# Fitting a nanobody to a Streptomyces lipoprotein

The surface this nanobody covers on its target, a lipoprotein from Streptomyces, is assembled from strands, helices and loops. It mixes hydrophobic side chains, including phenylalanines and methionines, with charged ones that are mostly acidic.

The target sequence, possibly one domain of the full protein: MRTSAARRTAVAVTAVSLALLTACSGGGTNEGGDKGKAGSPAAAEPAAKALTATELEKLALAEGEVKGHKVTKAGPEDEVPGGQVVADKAECKPLADAVATVPLGDAKATVKRKVVEEPKKKDDAAADLGDLGDLTDEDVEEALNSAFDLTATMVSVSSYDGKGAEEAVAGLRTAARACAGGFGMTMGTDKSKIVKVEEIKVSGGQEATAWALLSEQEGEKMPHKVVLVRQGATLASFSSFNLGSIASGKDFPLPTAVIDAQAAKLG

The starting nanobody, 116 residues long: QVQLVESGGGLVQPGGRLRLSCAASGFTDSIKLMQWYRQSPGTERELVAAISLLNGATDYGDSVKGRFTISRDNAKTTVYLEMNSLKPEDTATYYCSAVTDLHWYWGRGTQVTVSS

Computed backbone of the complex, before any changes:
């Protein structure tokens, strides 16, 4: 029995409103408008209009869309209202908000996903430890540390009117650079100190920015990553930490599988 | 938010045993990692034990390996530290800590004193 697999080619057709072009109709439209305005208007795209939360839910990551990760919706217990996030330097507030997963800038709608890396399959972990006769103490310690090597990411997908998404990205970059020397922040009653802020190269969407942070609570250090990816009027924000990094302070890589998967859904 | 309450500290003789408990309350479903730390006067706080709530993996500070055991109840709301073969050097305030997707929480601590 022979079955032909039909290739489906999706051609995105961008509809351009001809109504703007016909607005130059009639003898009433003159290039003689010398009121200091630019020449004839370019065919302007309409001002960006924010998506609703319902529309954003369709763009956000779903379970099964990131290999090796569990994806769930954020619940009320995961929310930190913006008024409960305080930076001891006002210029650092956008960076504190990004760490705390508070929607940045003038977001009109936001949806969130918790994306947690799953442990390695049991067979893979057992194979790493299965021949203890050949292992050194250092090998055993490294294998045990890798069992904690799991990155958790809160992914916020926000939508904006006008240039709000661009302004949110610019605002974060400005804050991160101004606050590279560190700042104190409070989330509710929990105080922490950001002691290091460093830029990381990243790509994605129409623009992206990434930052490594080192926070300190009760004398213990926690590496943290903040990433923004913008596509049009939509912004994905990623706030990540690694379980194995909590006590050790060891660095961890950007969660590129999560970033790439979410960025692909925006564009 | 999460609240952590430690218990089970006290005075014990060298070679003795104690079991510390850390009860978590509030929004506990989001906890990914629970830890025990300790601090003696004049020292830095040090990691004693950790347990991942994602996969059950455990880790221990070098000074307690083989003597202490971290474990968790079936509901994952209480974490224990079984302390065996206690030494005077184990005298410290023991702190429970919990890490969620967003926050790092600490308890108030419980005192352990190992003395003859």

Residues are numbered sequentially along each chain, without an antibody numbering scheme. All structures and effects described here are computed predictions, and none has been checked by experiment. Each design makes one or more replacements in the parent sequence, meaning the best sequence so far, and is compared with it.

## CDR3 and the target surface around M187

The first design makes the replacement H103F in CDR3, where the histidine only grazes target V80 and D190. It is predicted to bind more tightly, and it becomes the parent sequence. The phenylalanine lies against target M187, D190, K191 and S192, suggesting that a larger, nonpolar ring suits the methionine and the carbon atoms of its polar neighbours.

The whole nanobody also shifts. Its Q1 gains a backbone hydrogen bond to target D190, its D29 meets target E77, and its K32 reaches target F241, while framework residues Y37 and L47 lose contacts.

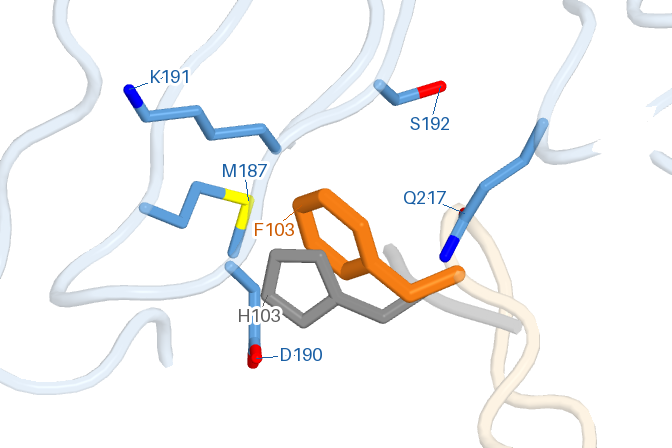
H103F beside target M187, D190, K191 and S192, with the old binder laid onto the new pose, the old side chain in gray, the new one in orange and target residues in blue. In every panel, a dashed line is a polar contact in that particular model; the text follows the consensus of the predictions, so the two can differ.

## CDR1, CDR2 and the hydrophobic patch

K32Y replaces the CDR1 lysine that now rests against target F241. Predicted binding is about the same, so the parent keeps its lysine. The tyrosine also touches F241, while the binder's new Q1 and D29 contacts disappear. In this pose, the ring seems to do little that the lysine's carbon chain does not.

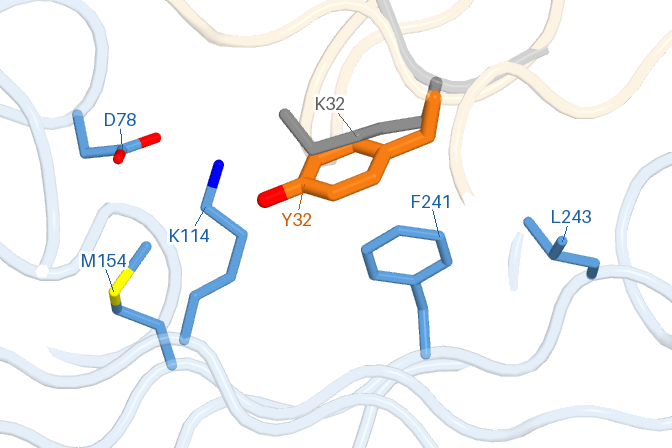
K32Y with target D78, K114, M154, F241 and L243.

In CDR2, S52N replaces a serine that lightly brushes target F148 and L243. By the model, the design is no more or less likely to bind, and the serine stays. Asparagine makes fuller contact with both residues, but binder L54 loses target L243 and binder A57 loses target F148. The gains and losses may simply cancel.

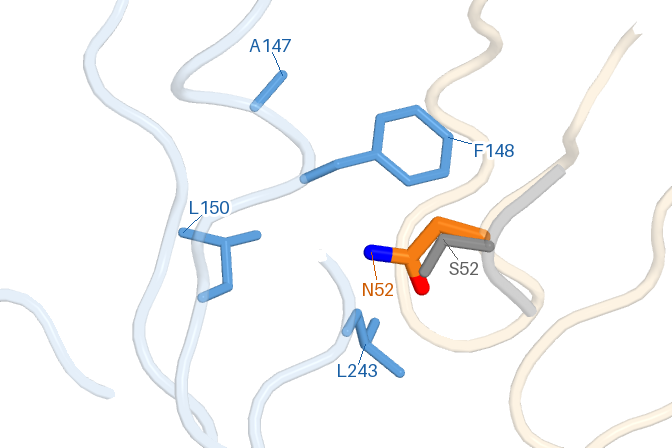
S52N among target A147, F148, L150 and L243.

L54A shortens a CDR2 leucine that sits against target V116 and L243. The design is predicted to bind more weakly and is set aside. Alanine makes no lasting contact with the target, so the leucine's reach into this hydrophobic patch probably matters. A new contact between binder N55 and target P119 does not make up the difference.

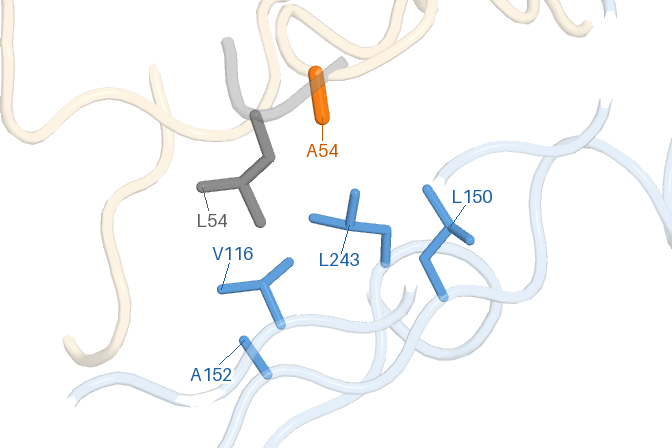
L54A with target V116, L150, A152 and L243.

## The aromatic residues of CDR3

F103Y adds a hydroxyl to the ring that lies along target M187, D190, K191 and S192. The model makes this design less likely to bind, and phenylalanine is retained. The tyrosine still touches M187 but otherwise moves to target E79, V80 and P81, hydrogen bonding to the backbone of the first two. A salt bridge between binder R45 and target E220 is also lost. Satisfying the hydroxyl may draw the ring away from a better seat, a reminder that new hydrogen bonds need not improve an interface.

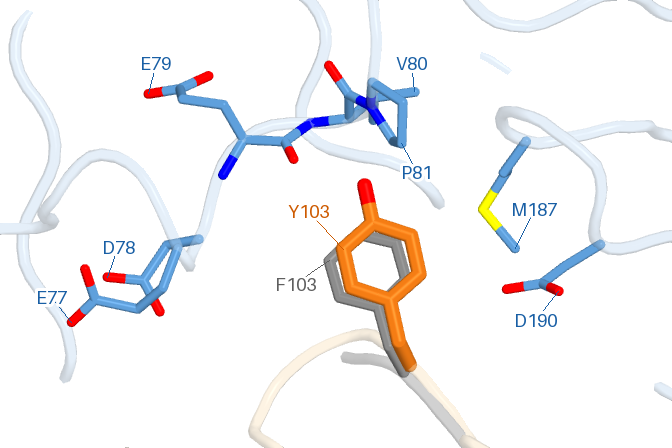
F103Y with target E79, V80, P81, M187 and D190, the old binder laid onto the new pose.

Next door, W104M replaces a tryptophan that touches target E220 and I246 and makes a backbone hydrogen bond to target Q217. Predicted binding holds level, and the parent is unchanged. Methionine keeps the hydrogen bond and the E220 contact, trading I246 for target M222, while binder L102 gains a backbone hydrogen bond to Q217. A flexible hydrophobic side chain apparently serves about as well as the large ring.

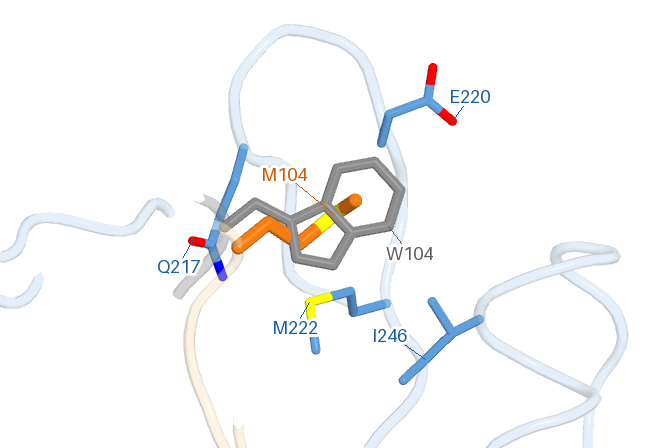
W104M beside target Q217, E220, M222 and I246.

## Across the three binding loops

D29H changes the CDR1 aspartate that touches target E77. The design is about as likely to bind as its parent, by the model, and is not carried forward. Histidine contacts target V80, and binder S30 gains hydrogen bonds to target E77 and D78. Separating two acids looks helpful, but contacts lost by binder Q1, R45 and D101 may offset any benefit.

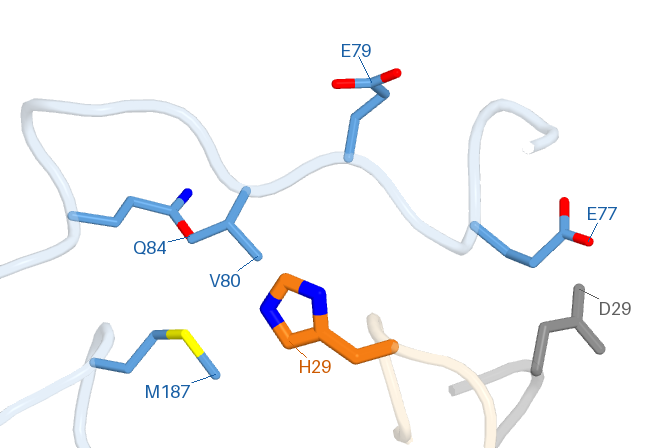
D29H near target E77, E79 and V80, with the old binder laid onto the new pose.

The next design pairs K32M with S52Y, replacing the lysine on target F241 and the serine at the edge of target F148 and L243. It is predicted to bind far more weakly, and neither replacement is kept. Locally both look reasonable: methionine touches target V116, A152, F241 and L243, and tyrosine lies against F148 and L243. However, the pose shifts and binder L33 loses its contact with F148. Tyrosine may be too bulky where serine and asparagine fit, but neither replacement is tested alone, so the cause is uncertain.

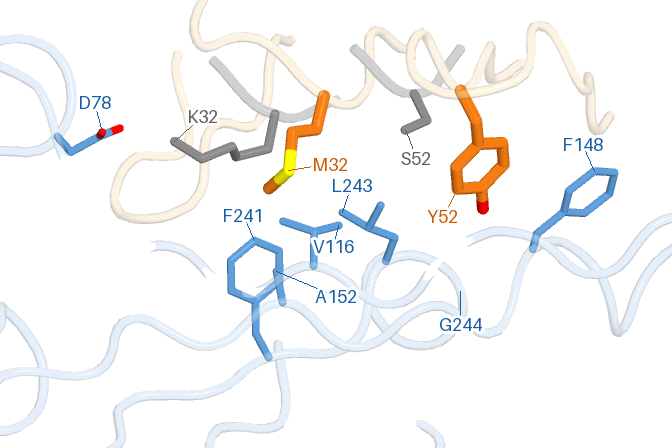
K32M and S52Y with target V116, F148, A152, F241 and L243.

Another pair combines N55R, at a CDR2 asparagine that skims target P119 and L150, with F103Y, at the ring beside target M187 and D190. By the model, this design is far less likely to bind, so the parent stands. The prediction settles on no reliable arrangement of the two proteins, leaving no contacts to interpret. Since F103Y alone costs less, the arginine probably adds to the damage, at least in this combination.

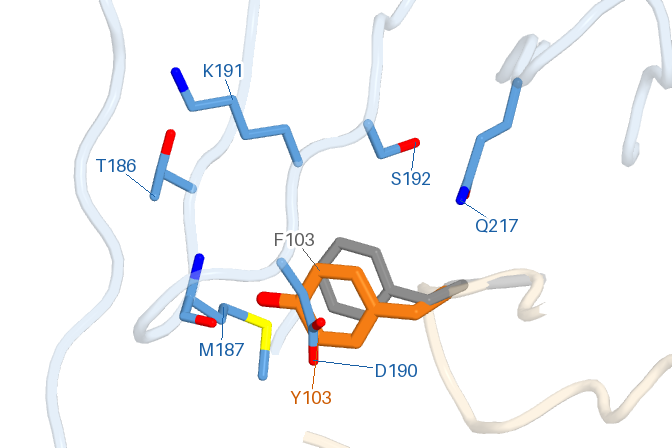
F103Y near target M187, D190, K191 and S192, with the variant laid onto the earlier design's pose.

F27V and D59W together replace a CDR1 phenylalanine touching target E77 and P81 and a CDR2 aspartate touching target F148. There is no clear change in predicted binding, and both are left behind. Valine has no consistent partner, whereas tryptophan spans target L144 and F148. A loss in one loop may balance a gain in the other, or both may matter little.

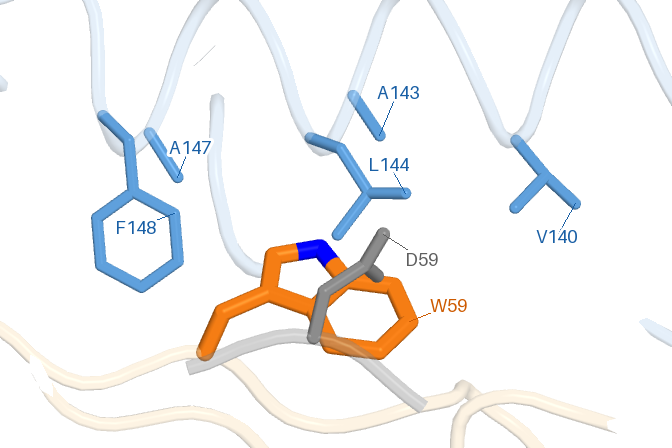
D59W beside target A143, L144, A147 and F148.

K32Y and W104M then appear together, replacing the lysine on target F241 and the tryptophan on target E220 and I246. The pair is predicted to bind about as tightly as the parent, which stays in place. Tyrosine touches F241, and methionine keeps the E220 contact and the backbone hydrogen bond to target Q217. As in the single designs, each seems mostly to take over the old residue's job.

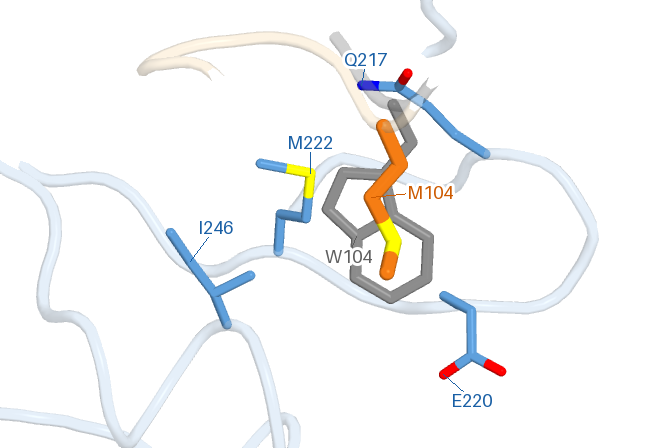
W104M with target Q217, E220, M222 and I246.

S30G and A57P replace a CDR1 serine in faint contact with target E77 and a CDR2 alanine resting on target F148. Predicted binding is weaker, and the design is dropped. Glycine and proline keep much the same contacts, so these do not explain the result. Glycine loosens a backbone and proline restricts it, and either could disturb its loop.

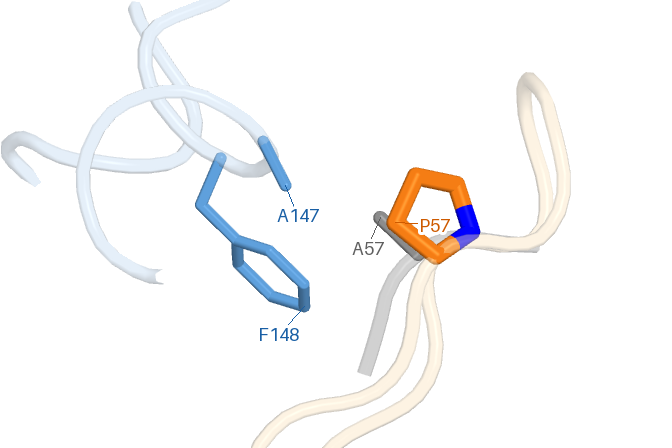
A57P next to target A147 and F148.

## Around target D190, M222 and F241

T100D puts an acid in place of a CDR3 threonine that only just reaches target M222. The design is less likely to bind, by the model, and is not adopted. Aspartate makes the same marginal contact, which offers no explanation. An extra negative charge may be unwelcome near this acidic surface, or it may alter the loop's preferred shape.

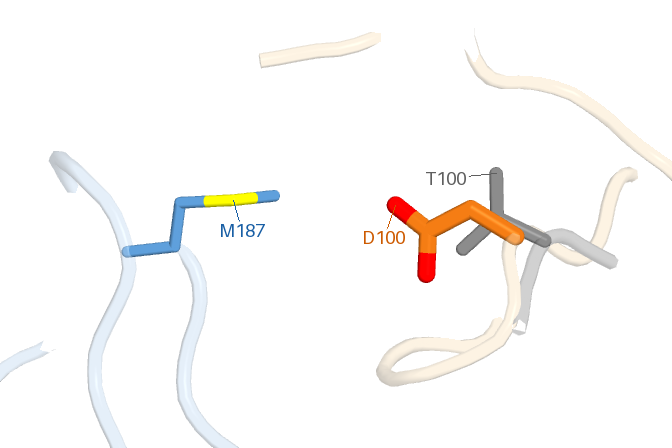
T100D with target M187.

Y105K replaces a CDR3 tyrosine that both lies against target D190 and hydrogen bonds to it. Weaker binding is predicted, so the tyrosine remains. Lysine forms a salt bridge with D190, while binder Q1 loses its hydrogen bond to that residue. A charge pair competes with water, and here it may be worth less than the ring's contact and hydrogen bond together.

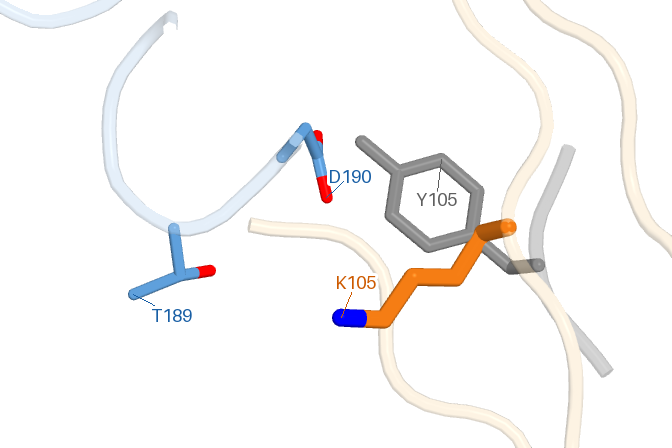
Y105K beside target T189 and D190.

K32Y and T100S together replace the lysine on target F241 and the threonine that grazes target M222. This design is predicted to bind far more tightly and becomes the parent sequence. The pose shifts, and the tyrosine now nestles among target V116, A152, F241 and L243, while the serine only brushes F241. The framework also engages differently: binder Y37 meets target E220 and A247, and binder R45 trades its salt bridge with E220 for one with target E218.

K32Y alone changes little, so T100S is needed for this gain, although its effect without the tyrosine is unknown. One plausible reading is that the smaller serine lets the nanobody settle into a pose where the ring fills the hydrophobic patch.

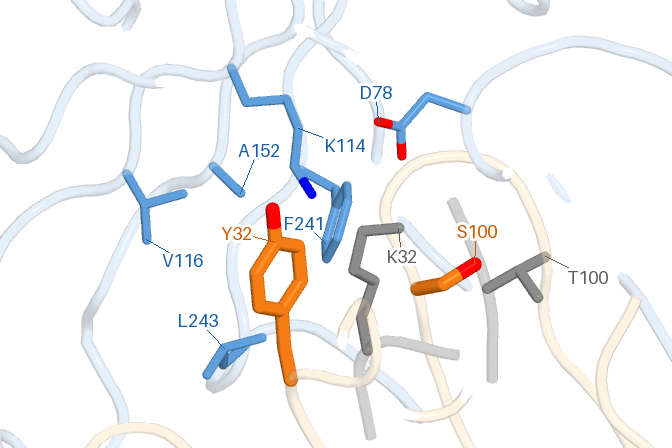
K32Y and T100S with target V116, A152, F241 and L243.

## The whole interface

The best design overall carries K32Y, T100S and H103F. It is predicted to bind far more tightly than the starting nanobody, and its interface is modelled with confidence.

Its sequence: QVQLVESGGGLVQPGGRLRLSCAASGFTDSIYLMQWYRQSPGTERELVAAISLLNGATDYGDSVKGRFTISRDNAKTTVYLEMNSLKPEDTATYYCSAVSDLFWYWGRGTQVTVSS

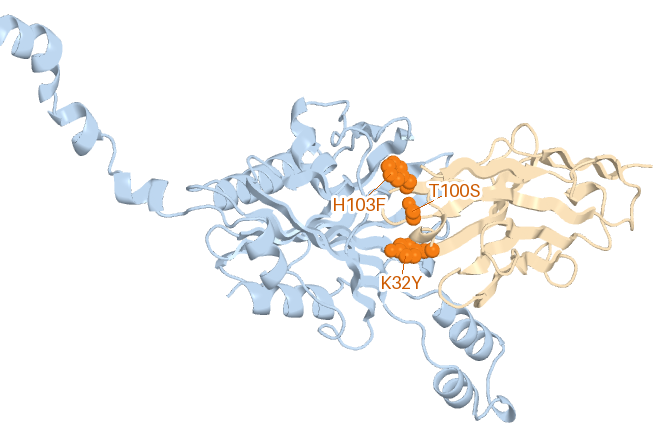
The final complex, with the target in pale blue, the binder in pale orange and the side chains changed by K32Y, T100S and H103F as orange spheres.

The predictions favor a binder that covers the target's hydrophobic surface around F148, F241 and L243. That means tyrosine at binder position 32, paired with a small serine at 100, while binder L33, A50, S52, A57 and D59 surround target F148. Position 54 does better with leucine's reach than with alanine, and position 103 prefers a plain phenylalanine ring against target M187 to histidine or tyrosine.

Along the polar parts of the site, the favored design has salt bridges from binder D101 to target K114 and from binder R45 to target E218, though neither is tested by replacement. Binder position 104 makes a backbone hydrogen bond to target Q217 and, in the earlier parent, accepts either tryptophan or methionine. Position 105 fares better as tyrosine than as lysine.

The predictions argue against aspartate at 100 and against the pairs K32M with S52Y, N55R with F103Y, and S30G with A57P. They also favor judging a replacement by the whole pose, because an added hydrogen bond, salt bridge or hydrophobic contact can each accompany weaker predicted binding on this target.